User: The target is small ribosomal subunit protein bS16 from Clostridioides difficile.

Target sequence: MAVKIRLKRMGANKKPFYRIVVADSRAPRDGKFIEEIGYYNPISEPKQVRINDEKAIKWLATGAQPTEVVKKLLVKNGVIEKFEASKQAK

Starting antibody Fv, with heavy (HC) and light (LC) chains each numbered sequentially: VH: QVQLVQSGAEVKKPGSSVKVSCKASGGSSSLLALSWVRQAPGQGLEWMGGIIPFLDLANYAQKFQGRVTITADESTSTAYMELSSLRSEDTAVYYCARSLDALRLDHMEVWGKGTTVTVSS VL: QSVLTQPPSVSAAPGQKVTISCSGSSSNIGYNDVSWYQQLPGTAPKLLIYDDDERPSGIPDRFSGSKSGTSATLGITGLQTGDEADYYCGTAEGDDINYAVFGGGTKLTVL

Predicted structure:
Amino acid sequence: MAVKIRLKRMGANKKPFYRIVVADSRAPRDGKFIEEIGYYNPISEPKQVRINDEKAIKWLATGAQPTEVVKKLLVKNGVIEKFEASKQAK
Amino acid sequence: QVQLVQSGAEVKKPGSSVKVSCKASGGSSSLLALSWVRQAPGQGLEWMGGIIPFLDLANYAQKFQGRVTITADESTSTAYMELSSLRSEDTAVYYCARSLDALRLDHMEVWGKGTTVTVSS
Amino acid sequence: QSVLTQPPSVSAAPGQKVTISCSGSSSNIGYNDVSWYQQLPGTAPKLLIYDDDERPSGIPDRFSGSKSGTSATLGITGLQTGDEADYYCGTAEGDDINYAVFGGGTKLTVL
């Protein structure tokens, strides 16, 4: 079973706002997901990114695959660096 | 009322390069996510690629990979598209288009008026 | 060859209704939202529909969008001669929204 970390859009909202979710790769984009790990507001100034580092690292450790955009968000927010450090501390 | 102001028309020889600029002005001058779309005479719209500066992300259509470079200067609210190794089939109108938000390169809300590039010998 | 398939042309009389189809796949229309663009002769495209069925401010409600499976449809009611234009569907390809694709375009003629 392939698990992805990807973006989910808030319904038919007039303002863009994206949740960062863990979901089965076969699930529809806006369907059921396993866990929400953060959000991204792409129009605010400054842009707002919130990520729960512990949840994100847990899922990365299980082999969950972030999409390219989510990976950029994880890098920008320091999560990838923390994940790599946590592997070395074991 | 943001506007995208593009650089002027260009005439180029085969084998050369062209660099087209696109500046956001008025209203919100943020680039958000900005695409380049071309349209050859009598033809449809063709997405070339785009850039999301906040994410340090540029992506390109497979057809143009290796020939197109898209960059942005957020301090001047200007994006650039450079197309190299020009051929006669690159004769087209080149549009820049700003997406609805700083995440997606589709859903193009604001369009420039286009820059005509003619490639002839 | 465009990724999304549209009929090359459609026509109808003033006051009538017309629909324009856009056919794709599970990796584009089936996964991602569809947008529609109107291009009047000699002008840049203009966003007409986004998020499958939403209208930007200033677009009259006689323009509508819908999606079912891997196909999308633009509906135009109360046709006016000023609606003569090329119409394009667009969406994203894949599970990221950083790769855009367009349909081949449909020329609407109002008879």
């Amino acid at each position: 079973m392939a698990v992805k970390i990807r973006l989910k859009r808030m319904g038919a909202n007039k303002k863009p706002f994206y949740r960062i979710v863990v979901a089965d790769s076969r699930a529809p984009r806006d369907g059921k997901f396993i866990e929400e790990i953060g959000y991204y507001n792409p129009i605010s100034e400054p842009k707002q990114v919130r990520i729960n580092d512990e949840k994100a690292i847990k899922w990365l450790a299980t082999g969950a695959q972030p999409t390219e955009v989510v990976k950029k968000l994880l890098v920008k927010n320091g999560v990838i660096e923390k994940f790599e450090a946590s592997k070395q501390a074991k | 009322q943001v506007q995208l102001v593009q650089s002027g028309a260009e005439v180029k020889k085969p084998g050369s390069s062209v660099k087209v600029s696109c500046k956001a002005s008025g209203g919100s001058s943020s680039l958000l996510a900005l695409s380049w779309v071309r349209q050859a005479p009598g033809q449809g719209l063709e997405w070339m690629g785009g850039i999301i500066p906040f994410l340090d992300l540029a992506n390109y259509a497979q057809k143009f990979q290796g020939r197109v470079t898209i960059t942005a200067d957020e301090s001047t609210s200007t994006a650039y598209m450079e197309l190299s190794s020009l051929r006669s089939e690159d004769t087209a109108v080149y549009y820049c288009a700003r997406s609805l938000d700083a995440l997606r390169l589709d859903h193009m809300e604001v369009w420039g008026k286009g820059t005509t590039v003619t490639v002839s010998s | 060859q465009s990724v999304l398939t549209q009929p090359p042309s459609v026509s109808a009389a003033p006051g009538q209704k017309v629909t324009i189809s856009c056919s794709g796949s599970s990796s584009n229309i089936g996964y991602n939202d569809v947008s529609w663009y109107q291009q009047l002769p000699g002008t840049a495209p203009k966003l007409l529909i986004y998020d499958d069925d939403e209208r930007p401010s200033g677009i009259p409600d006689r323009f509508s969008g819908s999606k079912s499976g891997t196909s999308a449809t633009l509906g135009i009611t109360g046709l006016q001669t000023g609606d003569e234009a090329d119409y394009y569907c667009g969406t994203a390809e894949g599970d990221d929204i950083n790769y855009a694709v367009f349909g081949g375009g449909t020329k609407l003629t109002v008879l």

Expert: All structures and binding effects discussed here come from prediction rather than measurement.

User: What does HC L32M do as a first step?

Expert: Computed binding stays about the same, so the starting design remains the current lead. Leucine in this CDR-H1 position only grazes target P42, and methionine grazes I43 instead. Exchanging hydrophobic side chains at the rim seems to matter little.

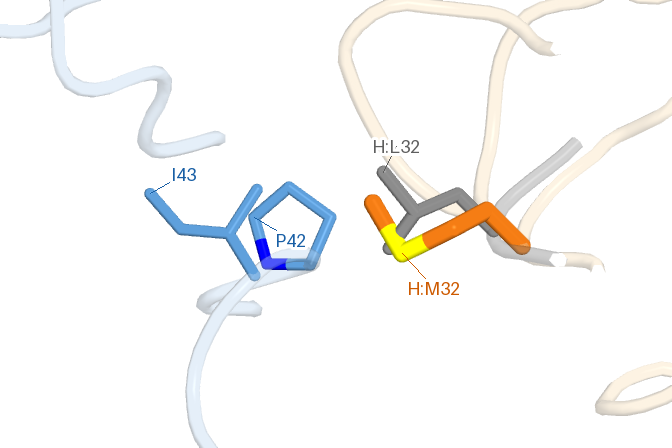
HC L32M beside target P42 and I43, with the old side chain gray, the new one orange and target residues blue. In every panel, a dashed line is a polar contact in that particular model; the discussion ignores those that don't recur across predictions.

User: What about HC F54Y with LC Y31R and N98D?

Expert: The predicted effect is neutral, and none is kept. In CDR-H2, HC F54 lies against target Y40, K47, V49 and K76, while tyrosine retains Y40 and K76. LC R31 trades contact with target R6 for a backbone hydrogen bond to R29, and LC D98 loses the hydrogen bond to target E68. HC A102 also loses both its backbone hydrogen bonds, without evident cost.

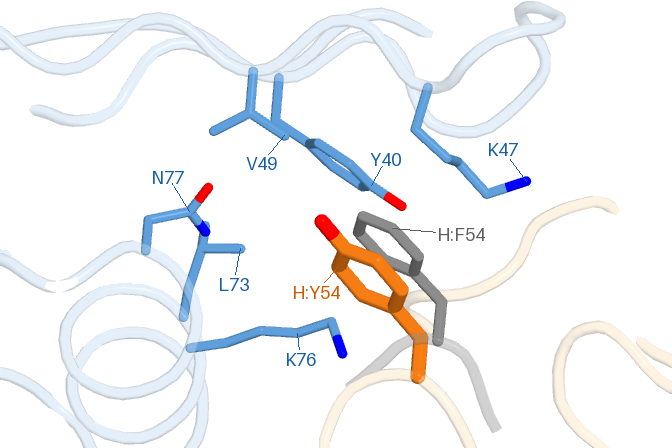
HC F54Y with target Y40, K47, V49 and K76.

User: And HC F54H with LC N32D and D95E?

Expert: This is a poorer predicted binder. Histidine hydrogen-bonds to target Y40 but no longer packs against V49 or K76. LC D32 gains a salt bridge to target R29, and LC E95 preserves the one to K4. The smaller, more polar ring may be responsible, though this step cannot separate the three.

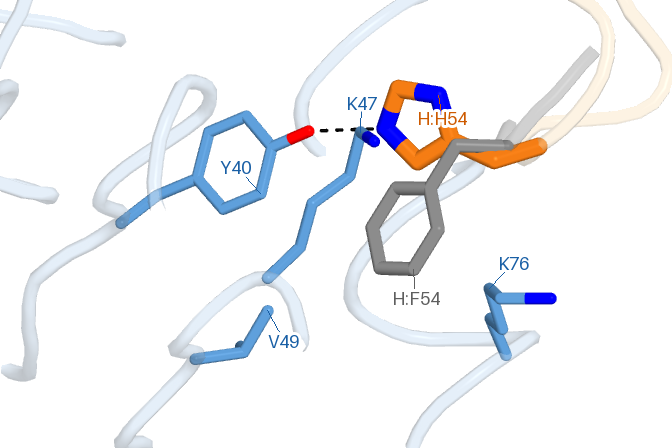
HC F54H among target Y40, K47, V49 and K76.

User: How do HC S30F, D56E and L57F fare together?

Expert: Computed binding goes down. HC F30 finds no stable partner, HC E56 loses the backbone hydrogen bond to target K72, and HC F57 touches target E68 and K72 just as leucine does. HC A102 also loses its hydrogen bonds, so the added bulk brings little in return.

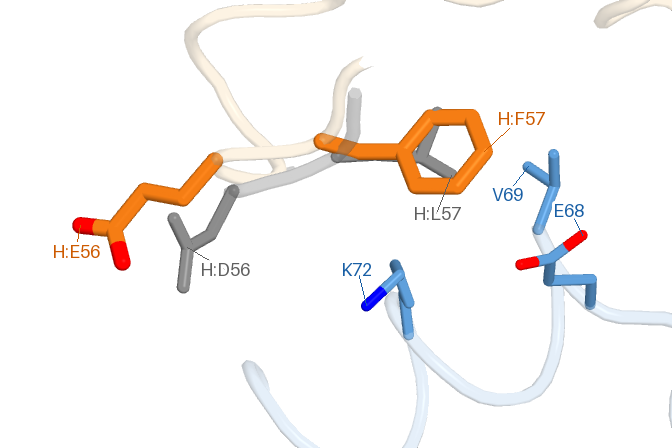
HC L57F and D56E near target E68, V69 and K72.

User: What happens with HC L103V and LC D33E?

Expert: Computed binding goes up, and this becomes the current lead. In CDR-H3, valine keeps target Y18, Y40 and P42 while giving up L7 and V69. In CDR-L1, the longer glutamate forms salt bridges with both target R9 and R29, where aspartate reaches only R29. That extra pairing plausibly helps despite nearby target D30, but either mutation could drive the gain.

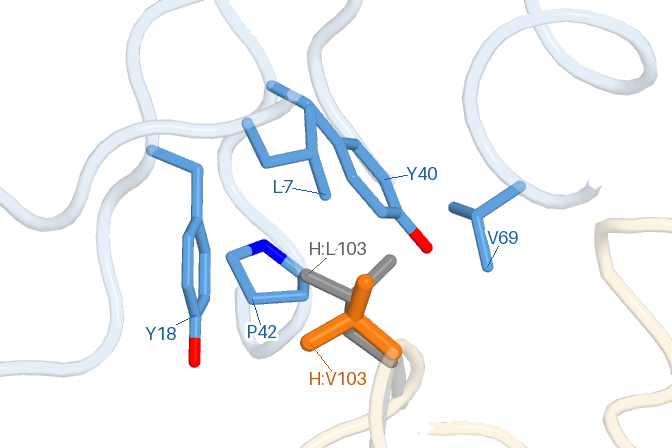
HC L103V with target L7, Y18, Y40, P42 and V69.

User: What does the next step, HC S30I, A102S and V103A, bring?

Expert: The predicted effect is positive, and all three join the current lead. HC I30 packs against target E45, which serine only brushes. HC S102 preserves the backbone hydrogen bonds to target Y40 and P42. HC A103 still touches target Y18 and Y40, and HC D101 now packs against Y18 too. A smaller residue at HC 103 may let the loop settle, although its contribution is not isolated.

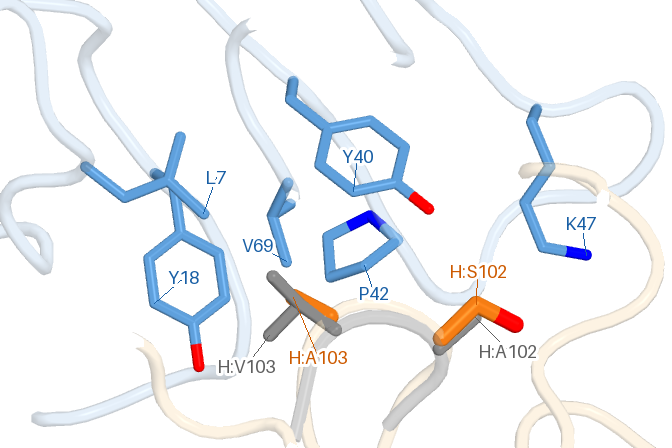
HC V103A and A102S near target Y18, Y40 and P42.

User: What about LC Y31F, N32D and D51S?

Expert: Computed binding holds level, so the current lead stays. LC F31 cannot hydrogen-bond to target R6 but packs against R6, P28 and R29. LC D32 gains a salt bridge to target R29 as LC E33 loses its own, and LC S51 gives up the bridge to target R9. With LC D95 newly pairing with target R6, gains and losses may cancel.

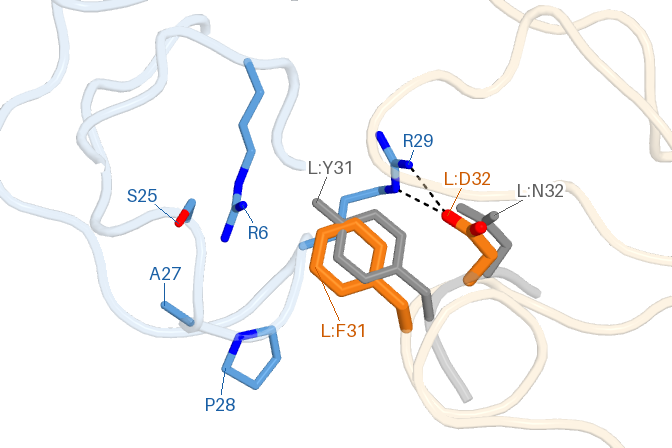
LC Y31F and N32D beside target R6, P28 and R29.

User: And HC S102P alone?

Expert: The design is less likely to bind, by the model. Proline packs against target P42 and I43, but the backbone hydrogen bonds to Y40 and P42 disappear. Those bonds also vanish in the neutral second step, so proline's constraint on the loop's shape may matter as well.

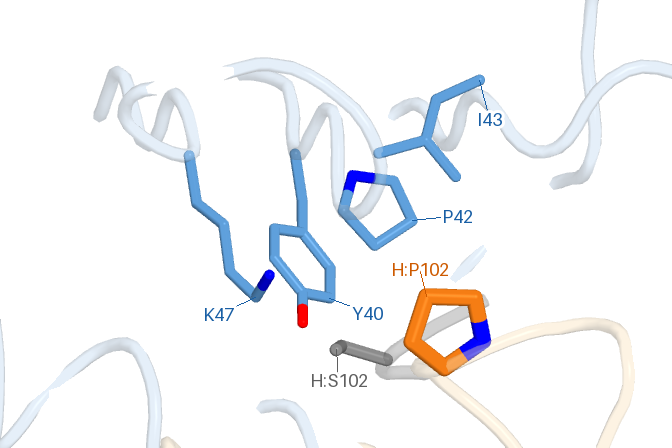
HC S102P near target Y40, P42 and I43.

User: What does HC F54Q do?

Expert: Computed binding goes down sharply. Phenylalanine rests against target Y40, V49 and the aliphatic stems of K47 and K76, whereas glutamine only skims E45, K47 and K76. A new salt bridge from HC D56 to target K76 does not compensate. This single mutation suggests that the ring is a main anchor.

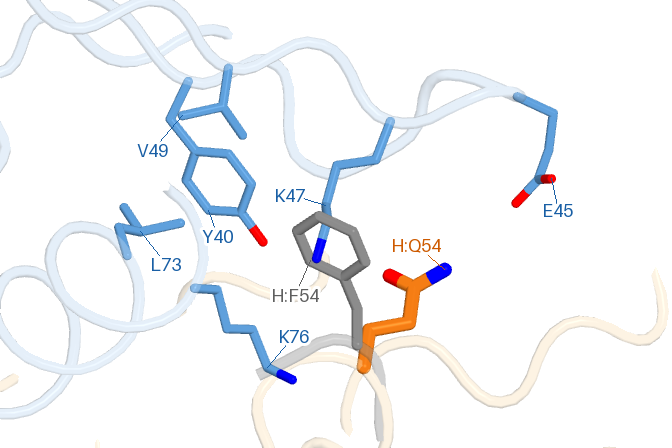
HC F54Q with target Y40, E45, K47, V49 and K76.

User: How about HC I30G and L55V with LC E33A?

Expert: The predicted effect is negative. Glycine loses the packing against target E45, and alanine loses the salt bridges to R9 and R29. HC V55 still reaches target K72 and L73, so the other two mutations are the likelier causes.

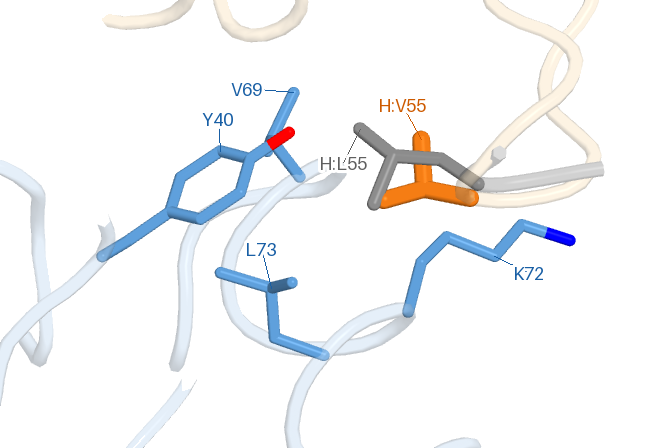
HC L55V near target Y40, V69, K72 and L73.

User: What comes of HC L32F and D101M with LC D51Q?

Expert: This is a much poorer predicted binder, and the complex is too uncertain to read new contacts from. In the current lead, HC D101 hydrogen-bonds to target Y18 and packs against P16, Y18 and P42, while LC D51 pairs with target R9. Replacing both carboxylates could be costly, but the bulkier HC F32 may contribute too.

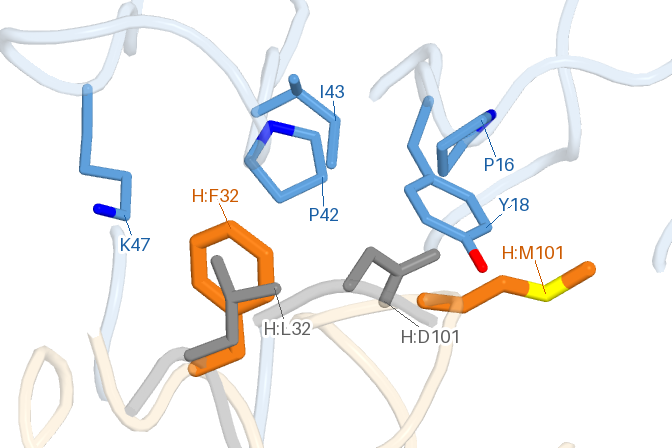
HC D101M and L32F with target P16, Y18, P42 and I43.

User: And HC I30L with L55F?

Expert: Computed binding goes down. HC L30 keeps the contact with target E45, and HC F55 adds target Y40 and V69 to leucine's K72 and L73. The contacts do not explain the decline.

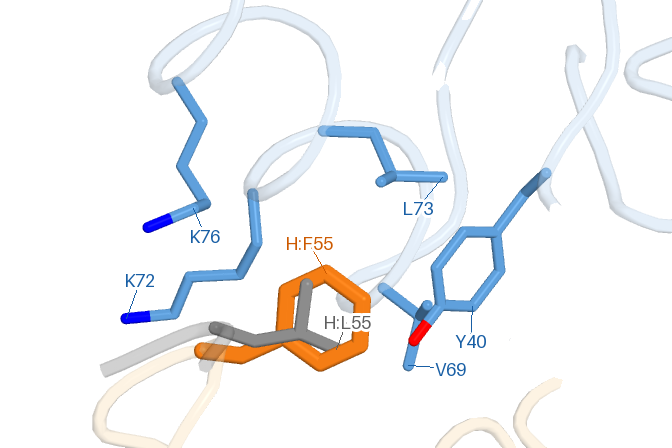
HC L55F among target Y40, V69, K72 and L73.

User: What about HC L55Y by itself?

Expert: The model makes this design less likely to bind. Tyrosine likewise adds target Y40 and V69, but HC F54 loses its backbone hydrogen bond to target K76, and LC E33 its bridge to target R9. An aromatic ring against this target helix may shift the antibody unfavorably, which would also fit the phenylalanine result.

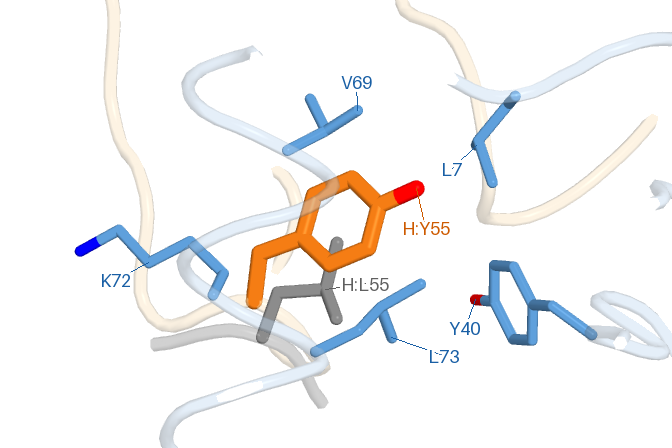
HC L55Y among target Y40, V69, K72 and L73.

User: What does LC Y31D change?

Expert: The predicted effect is negligible, and tyrosine stays. Aspartate loses the hydrogen bond to target R6 and hardly reaches R29, forming no salt bridge with either. The tyrosine's contacts therefore appear dispensable.

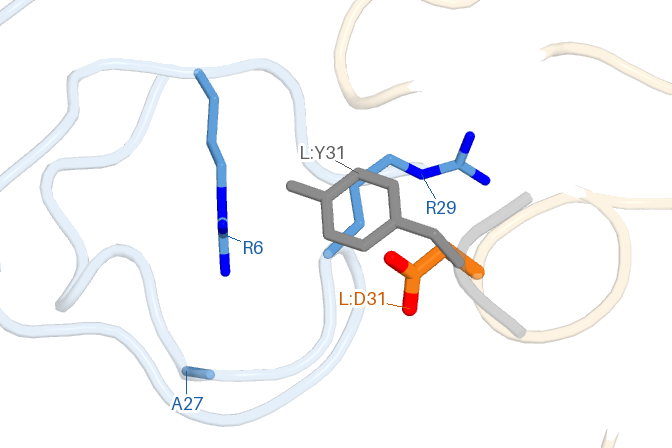
LC Y31D near target R6 and R29.

User: How does HC F54K fare with LC D51Q and E54Y?

Expert: The predicted effect is strongly negative. HC K54 forms a salt bridge to target E45 but abandons the ring's packing. In CDR-L2, LC Q51 touches target R9 without pairing charges, and LC Y54 contacts target N13 instead of K14. Given HC F54Q, losing the ring could account for much of the drop.

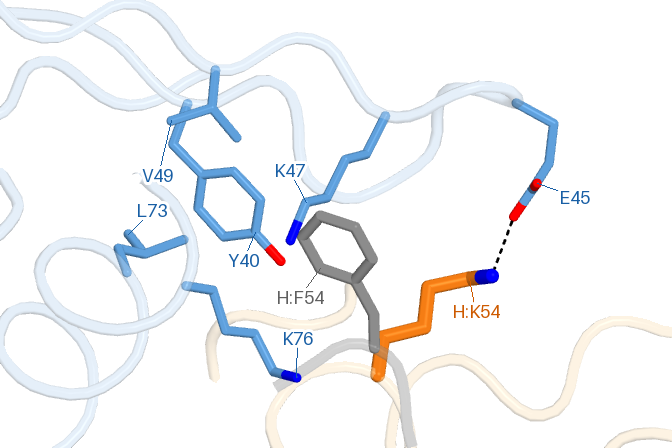
HC F54K with target Y40, E45, K47, V49 and K76.

User: And HC L57I?

Expert: Computed binding is essentially unchanged, so leucine stays. Isoleucine keeps target E68 and K72 and adds V69. This helix surface seems to accept either aliphatic shape.

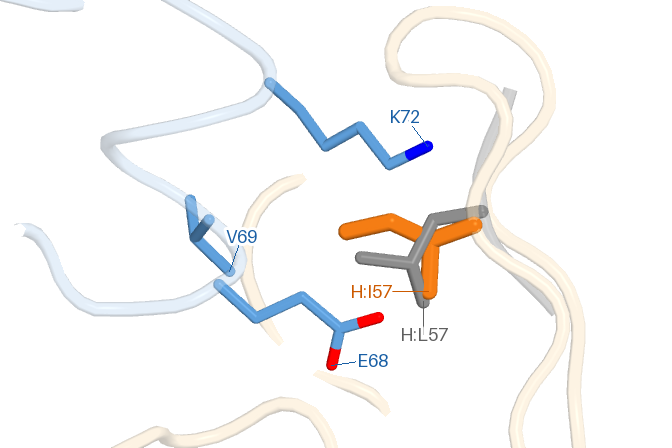
HC L57I against target E68, V69 and K72.

User: What does LC N98P do?

Expert: It gives a better predicted binder and becomes the current lead. In CDR-L3, proline exchanges asparagine's hydrogen bond to target E68 for packing against V69. LC D96 gains a backbone-to-backbone hydrogen bond with target E68, and LC I97 now packs against that residue. Proline may hold the loop in a shape that suits the start of this helix.

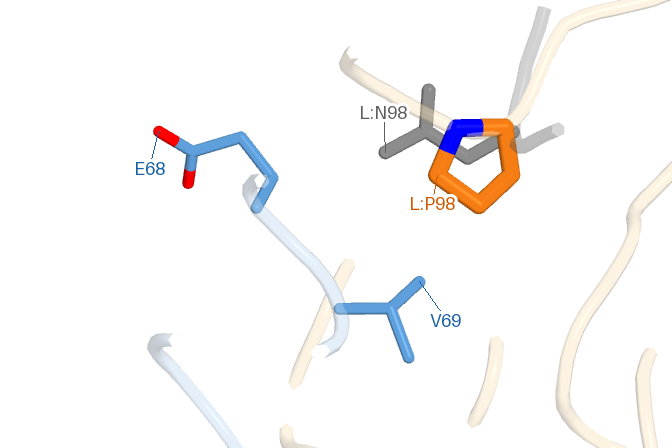
LC N98P beside target E68 and V69.

User: Which design is best overall?

Expert: The one carrying HC S30I, A102S and L103A with LC D33E and N98P. It is a far better predicted binder than the start, and its modelled interface is confident.

Final sequence: VH: QVQLVQSGAEVKKPGSSVKVSCKASGGSSILLALSWVRQAPGQGLEWMGGIIPFLDLANYAQKFQGRVTITADESTSTAYMELSSLRSEDTAVYYCARSLDSARLDHMEVWGKGTTVTVSS VL: QSVLTQPPSVSAAPGQKVTISCSGSSSNIGYNEVSWYQQLPGTAPKLLIYDDDERPSGIPDRFSGSKSGTSATLGITGLQTGDEADYYCGTAEGDDIPYAVFGGGTKLTVL

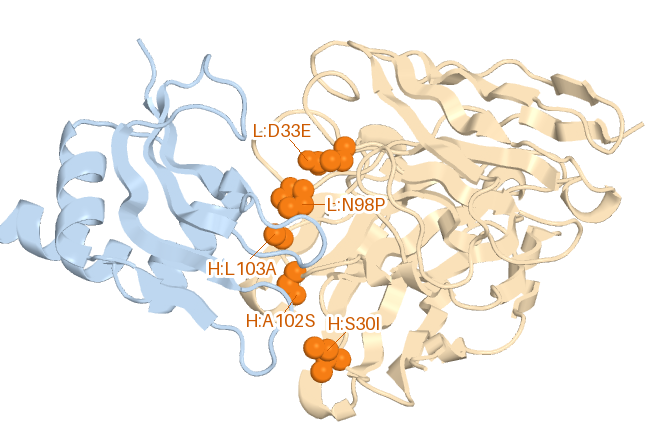
The final complex, with the target pale blue, the antibody pale orange and side chains that differ from the start as orange spheres.

User: What does this target want from a binder?

Expert: The predictions favor a hydrophobic ring at HC 54 against target Y40, K47, V49 and K76, ideally phenylalanine, with tyrosine tolerated in combination. Beside it, they favor leucine at HC 55 and leucine or isoleucine at HC 57, along the target helix bearing V69, K72 and L73. Proline at LC 98 suits the start of that helix.

From changes made in groups, they also support HC D101 followed by small residues at HC 102 and 103 against target Y18, Y40 and P42, isoleucine at HC 30 against target E45, and acidic LC E33 and D51 facing the target's R9 and R29 patch. LC 31 is permissive.

They disfavor flexible polar side chains at HC 54, aromatics at HC 55 and proline at HC 102. Extra contacts or a new salt bridge do not by themselves raise computed binding, especially when the anchoring ring is lost.